Mutating a minibinder against a Parcubacteria ribonuclease P protein

The target was the ribonuclease P protein component from the Parcubacteria group.

Target sequence: MFKKNNRITTAEFKQLGRPLRVFHTVFFSVRVHKIVGEGKKFAVVVSKKVVPTAVGRNLIKRRLYALLQEYIVSVPPSTAMVVFVKKEAAKASFQELKDSFSIMYGGR

Starting binder sequence: MTLLKLIEELKKYTKVPAEDIKAYEKKGNLYIVAAIVYDPNYKDYYVIIVIYKNKIVAFEEYFPETLEEAREYLKELQ

Folding the sequences together gives this model.
Amino acid sequence: MFKKNNRITTAEFKQLGRPLRVFHTVFFSVRVHKIVGEGKKFAVVVSKKVVPTAVGRNLIKRRLYALLQEYIVSVPPSTAMVVFVKKEAAKASFQELKDSFSIMYGGR
Amino acid sequence: MTLLKLIEELKKYTKVPAEDIKAYEKKGNLYIVAAIVYDPNYKDYYVIIVIYKNKIVAFEEYFPETLEEAREYLKELQ
């Protein structure tokens, strides 16, 4: 699980401008932003419209934060990444999420 | 699906010059096709990158500051 220093605050989130990159899969999108400072900041966004139960939203967040942690060494400094979860992720296995997420770092 | 068929589908949808399109095959039967696209609403160029494995499995948008940066990015995708 990420420490607080690697989480995007509400204030930081509102100050994010145009992303450098957006990566899309059937399960989620990832917006990548350059930020001030040397840190690496992350958020996972799951709306009630997409996943209606709190238990379901928390499970998806845990899985995606685990994947972000797995690849954190590959993330450049001064970077914020915001993951927006799509409804298809609610029925995906962890391996399906991992396979899709790995394309971002392994397939280019 | 072949790399050539991927390129022809992208040309149909993106309407970009062929010289601003690159295509590569990667390990694991992944096909990568990248193109520079002009968006007249934002008056910007950006790069779209499509990753295929029997179907589109992912795509990326890269937002450079200039057309030259877009072309350098596309060139380095080899």

Every structure and outcome here was computed by prediction, and none was measured in an assay.

Step 1. The binder's Lys53, on strand 3, had no lasting target contact and was mutated to Phe. Upon this mutation, the complex was predicted to form more readily, and the variant became the running best. Phe53 lay against the target's helical Ile103, as did binder Ile56, probably extending a hydrophobic patch.

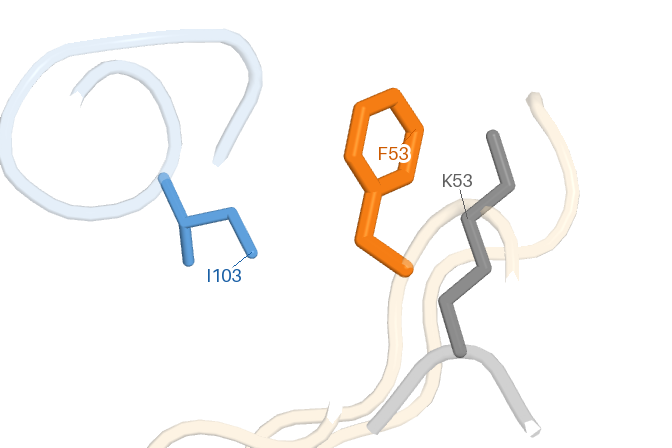
Lys53 to Phe near Ile103, with the old side chain gray, the new one orange and target residues blue. Here and below, any dashes link polar atoms that lie close in one sampled model; the discussion ignores those that don't recur across predictions.

Step 2. Loop residue Tyr42, resting on the target's Arg18, became Phe, while helical Tyr73, grazing the target's Arg21 and Arg108, became Asp. With both mutations, predicted affinity fell sharply. Phe42 still met Arg18, but Asp73 made no contact, and binder Glu60 lost its salt bridge to Arg108. Removing the ring at 73 may have unsettled that region.

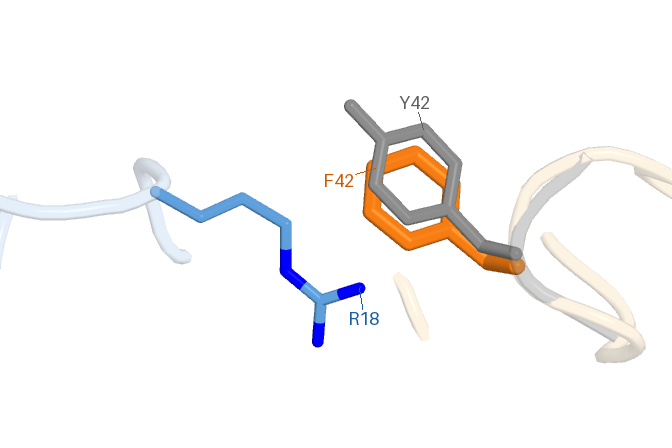
Tyr42 to Phe, beside the target's Arg18.

Step 3. Val57 on strand 4, which brushed the target's Thr25, became Ser, and loop residue Phe63 became Gly. Phe63 had covered the target's Arg18, Pro19 and Leu20 and made a backbone hydrogen bond with Leu20. Under these mutations, predicted affinity went far down, and no reliable complex emerged. Glycine offers no packing surface and loosens the backbone, a plausible cause, though Ser57 may have contributed.

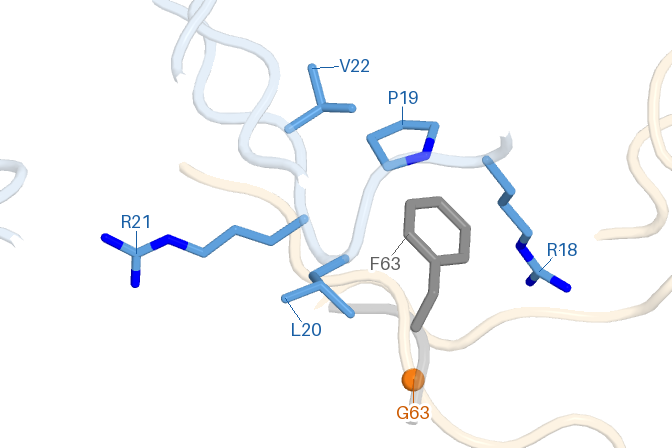
Phe63 to Gly, with target residues Arg18 through Val22.

Step 4. The Tyr42 to His and Phe63 to Ile variant altered the binder's loop contacts around the target's Arg18. It was predicted to be neither stronger nor weaker, so the running best stayed. His42 still met Arg18, and Ile63 kept Arg18, Leu20 and the backbone bond, losing Pro19. Position 63 apparently did not need a ring.

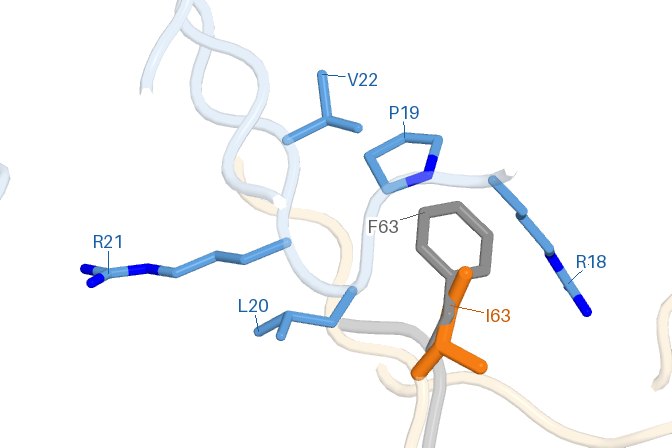
Phe63 to Ile, with target residues Arg18 through Val22.

Step 5. Ile32 became Leu, Ile51 became Thr, Phe59 became Tyr and Phe63 became Val. In that order, they had grazed the target's Arg108, touched Ile103, paired with His24 and covered Arg18 through Leu20. Upon these mutations, the complex was predicted to form less readily. Most contacts survived, although Val63 missed Pro19. Smaller side chains at 51 and 63 may have buried less surface, but no mutation was isolated.

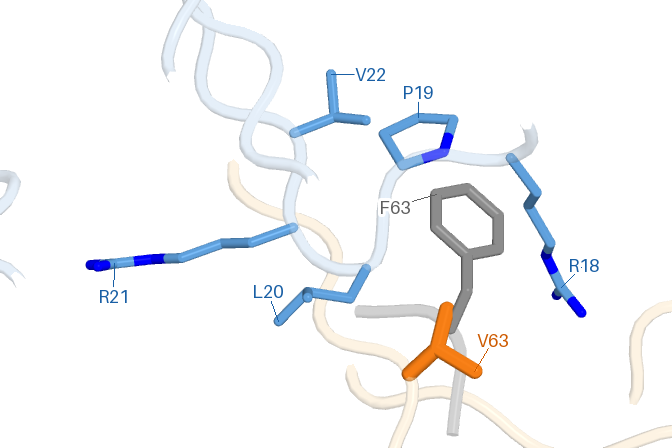
Phe63 to Val, with target residues Arg18 through Val22.

Step 6. Leu30, on strand 2, leaned against the target's terminal Arg108 and was mutated to Lys. When the binder carried Lys30, its predicted affinity fell steeply. The lysine turned to the target's Gly107, hydrogen bonding to its backbone, and binder Phe53 left Ile103. A positive charge probably sat poorly beside the arginine.

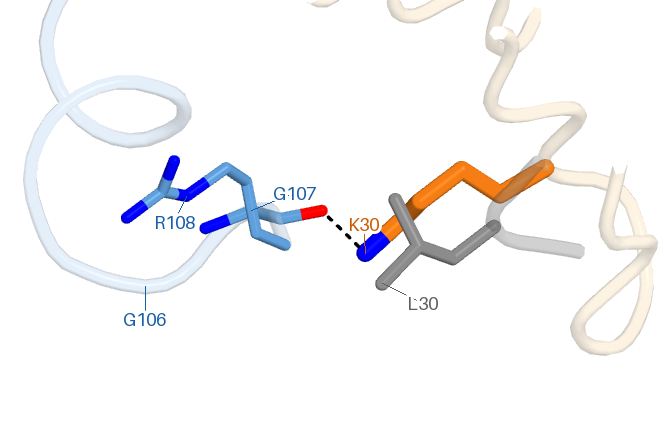
Leu30 to Lys, near the target's Gly106, Gly107 and Arg108.

Step 7. Leu30, against the target's Arg108, became Met, and Phe59, paired strand to strand with the target's His24, became Lys. Under this pair, predicted affinity went up, and both mutations entered the running best. Each position kept its contacts, while binder Lys26 and Ile32 also closed on Arg108. That snugger fit may explain the gain, but the credit could not be divided.

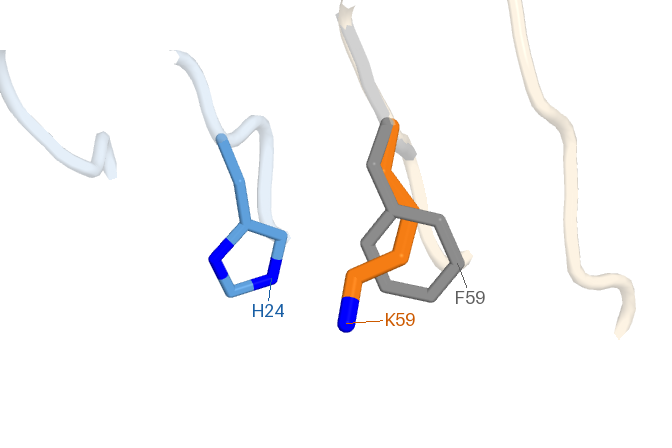
Phe59 to Lys, beside the target's His24.

Step 8. The Ala58 to Pro variant replaced a small strand 4 residue tucked against the target's Phe23. It was predicted to be much the weaker binder, with no dependable binding geometry. Proline lacks an amide hydrogen and restricts the backbone, so it likely distorted the strand that paired with the target.

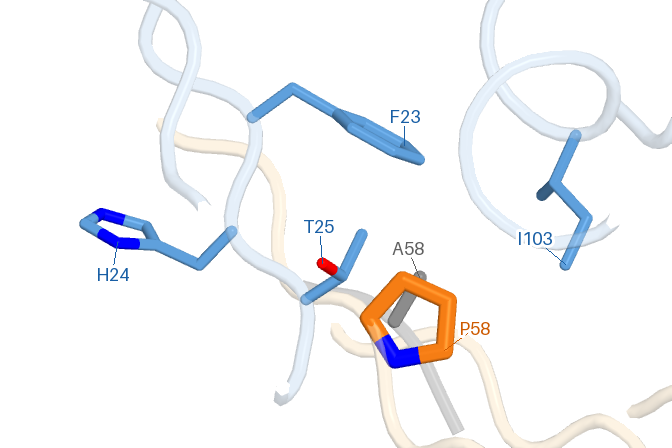
Ala58 to Pro, near the target's Phe23, His24, Thr25 and Ile103.

Step 9. Tyr42 became Leu, Val57 became Ile, Glu61 became Lys and Tyr62 became Ser. They had respectively touched the target's Arg18, brushed Thr25, hydrogen bonded to Val22 and His24, and rested on Leu20. Upon these mutations, the complex was predicted to form far less readily. Leu42 and Ser62 made only faint contact, and Lys61 lost the His24 bond. Ile57 reached Ile103, but binder Phe53 and Ile56 left it. The losses probably added up.

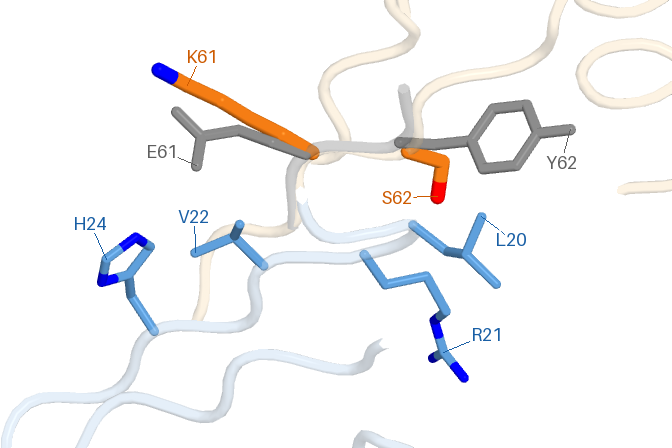
Glu61 to Lys and Tyr62 to Ser, with the target's Leu20, Arg21, Val22 and His24.

Step 10. Asp44 on strand 3, salt-bridged to the target's Arg18, became Asn, and Ala58, against the target's Phe23, became Gly. With these mutations, predicted affinity fell heavily. Both contacts vanished, and binder Phe53 slipped off Ile103. Glycine removes a methyl group and forms strands poorly, which may have mattered, though its effect was not separated from that of Asn44.

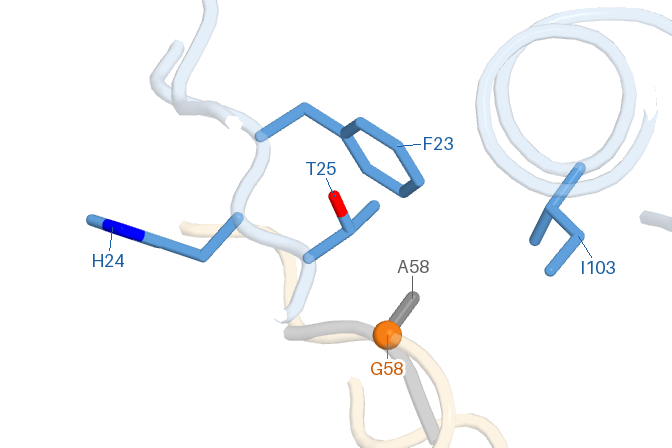
Ala58 to Gly, near the target's Phe23, His24, Thr25 and Ile103.

Step 11. Asp20 became Glu and Ala35 became Gly, neither having touched the target. Lys59, paired with the target's His24, returned to Phe, and Glu60, salt-bridged to the target's Arg21 and Arg108, became Val. Under these mutations, predicted affinity held about steady, and the running best was retained. Phe59 kept the pairing, and Val60 settled on Phe23. Hydrophobic contact may have offset the lost salt bridges.

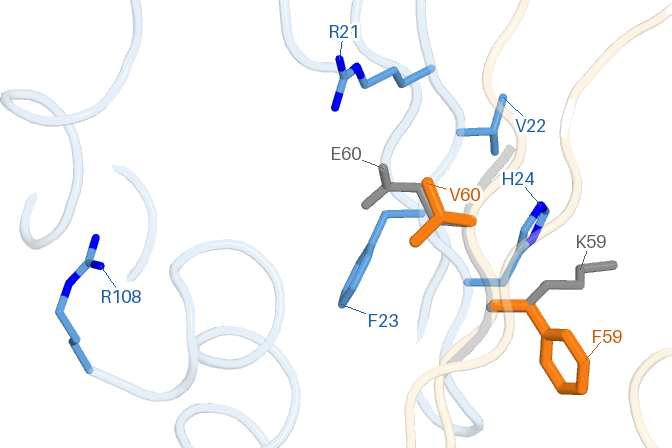
Glu60 to Val and Lys59 to Phe, with target residues Arg21 through His24 and Arg108.

Step 12. This variant combined Met30 to Glu, Asp44 to Ile, Glu60 to Asp and Tyr73 to Lys. Met30 had touched the target's Arg108, Asp44 had bridged to Arg18, and Glu60 had bridged to Arg21 and Arg108, which Tyr73 grazed. It was predicted to be the stronger binder and became the running best. Glu30 gained a salt bridge to Arg108, Asp60 kept its bridges and reached Phe23, and binder Tyr62 hydrogen bonded to Arg21. Ile44 and Lys73 made no contact. Better charge matching was a plausible cause, and the Arg18 bridge seemed dispensable.

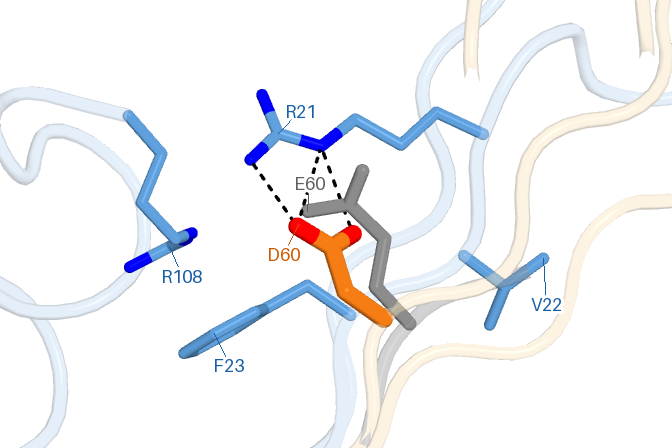
Glu60 to Asp, with the target's Arg21, Val22, Phe23 and Arg108.

Step 13. Glu61, which made a backbone bond with the target's Val22 and a hydrogen bond to His24, became Leu. Upon this mutation, the complex was predicted to form much less readily and could not be modelled with confidence. Leucine's side chain cannot hydrogen bond, but step 4 had lost the His24 bond without net cost, so losing the negative charge may also have mattered.

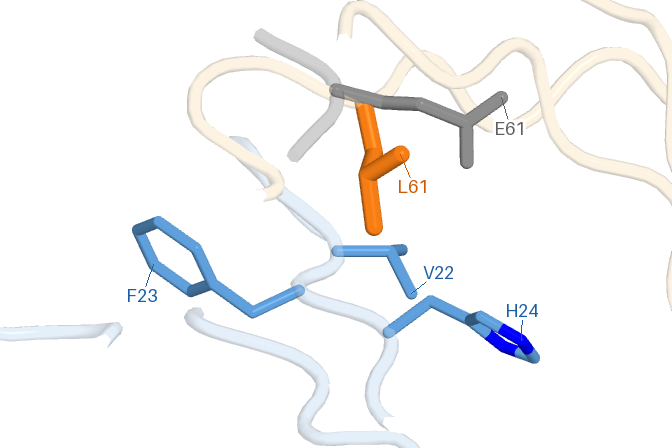
Glu61 to Leu, with the target's Val22, Phe23 and His24.

Step 14. Ile32 and Ile51, both against the target's Arg108, became Phe. Ile56, on the target's Asp99, Ser100 and Ile103, became Glu, and Lys59, on His24, became Leu. With all four, predicted affinity fell greatly. Leu59 kept its contacts, but Arg108 parted from binder positions 30, 32 and 51, and Glu56 left the hydrophobic patch. Crowding by the rings or repulsion from Asp99 could have been responsible.

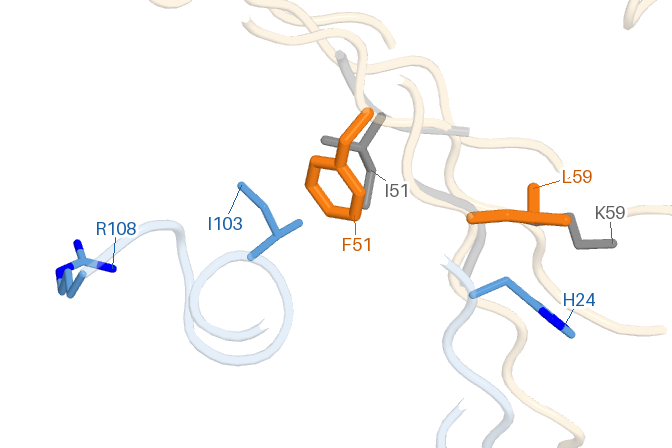
Lys59 to Leu and Ile51 to Phe, with the target's His24, Ile103 and Arg108.

Step 15. Glu30, salt-bridged to the target's Arg108, returned to Met, and Tyr62, hydrogen bonded to the target's Arg21, became Phe. Under these mutations, predicted affinity went down markedly. Met30 made no lasting contact, while Phe62 touched Arg21 without a hydroxyl to bond it. Methionine had served earlier, so this design may have come to depend on one or both polar links.

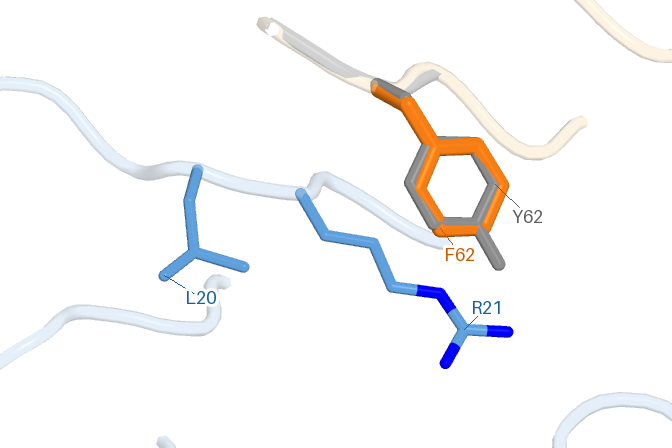
Tyr62 to Phe, beside the target's Leu20 and Arg21.

Step 16. The Lys59 to Tyr variant changed only the residue paired with the target's His24. It was predicted to be the weaker binder by a wide margin. Tyr59 kept both the backbone bond and the packing, so the contacts did not explain the result.

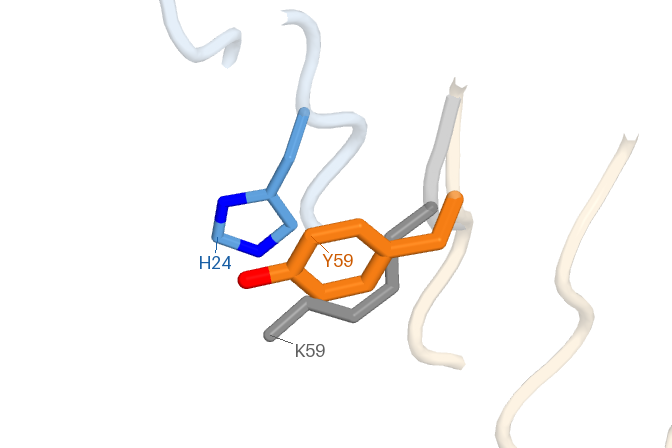
Lys59 to Tyr, beside the target's His24.

Step 17. Ile56, which lay on the target's helix at Asp99, Ser100 and Ile103, became Arg. Upon this mutation, the complex was predicted to form less readily. Arg56 reached Glu96 and formed a salt bridge with Asp99, but left Ile103, and the binder's packing around Arg108 loosened. The new ion pair apparently did not repay the lost hydrophobic contact.

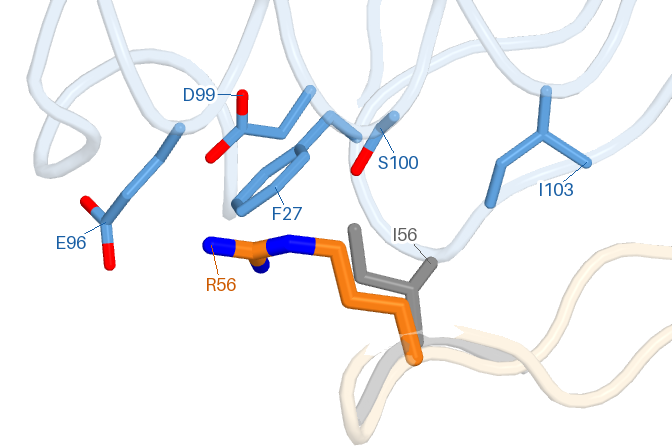
Ile56 to Arg, with the target's Phe27, Glu96, Asp99, Ser100 and Ile103.

Step 18. Lys59, on the target's His24, became Phe, and Asp60, bridging the target's Arg21 and Arg108, became Glu. When the binder carried these original residues again, its predicted affinity fell. The backbone bond and salt bridges persisted, leaving no clear structural reason. Together with steps 7 and 16, this hinted that Lys suited position 59 better than a ring.

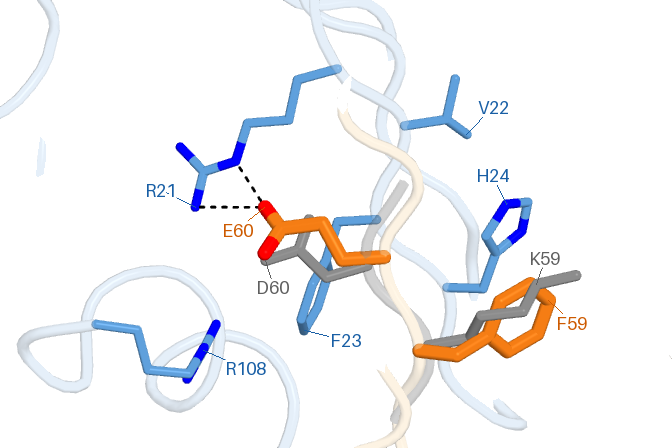
Asp60 to Glu and Lys59 to Phe, with target residues Arg21 through His24 and Arg108.

Step 19. Glu30 became Leu, Ala58 became Val, Asp60 became Asn and Tyr62 became Phe. Ala58 had touched the target's Phe23, and the others had made polar links to its Arg21 or Arg108. Under these mutations, predicted affinity went far down, and the binder found no convincing placement. Removing both charges and the hydroxyl probably weakened the hold on the arginines, and Val58 may have crowded Phe23.

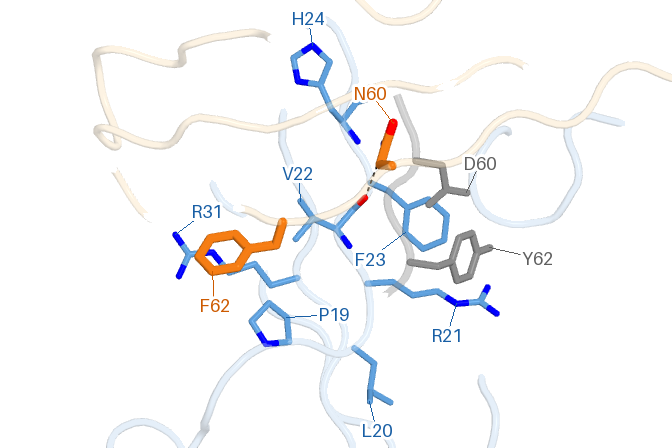
Asp60 to Asn and Tyr62 to Phe, with target residues Pro19 through His24 and Arg31.

The best design overall came from step 12 and was predicted to bind far better than the start, with a confidently modelled interface. It carried Leu30 to Glu, Asp44 to Ile, Lys53 to Phe, Phe59 to Lys, Glu60 to Asp and Tyr73 to Lys.

Final binder sequence: MTLLKLIEELKKYTKVPAEDIKAYEKKGNEYIVAAIVYDPNYKIYYVIIVIYFNKIVAKDEYFPETLEEAREKLKELQ

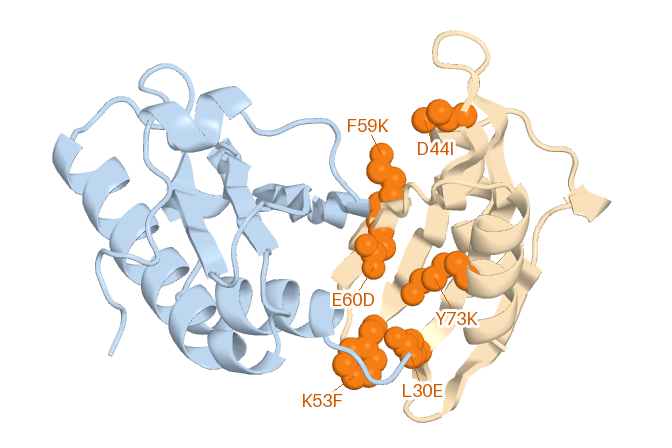
The final complex, with the target pale blue, the binder pale orange and side chains that differ from the start as orange spheres.

The predictions favored a binder strand whose backbone paired with the target's Leu20, Val22 and His24 through binder positions 63, 61 and 59. Along it, they favored Ala58 against the target's Phe23, Lys59 and Glu61 beside His24, and a sizeable hydrophobic residue at 63. The target's Arg21 and Arg108 were best met by the binder's acidic Glu30 and Asp60 and the hydroxyl of Tyr62, with Ile32 and Ile51 cradling Arg108. The target's Ile103 called for hydrophobic side chains at binder positions 51, 53 and 56.

The predictions disfavored Lys at binder position 30, Pro at 58, Tyr at 59, Leu at 61 and charge at 56, even when it added a salt bridge. Glycine at 58 or 63 also looked risky, although each was tried only alongside another mutation.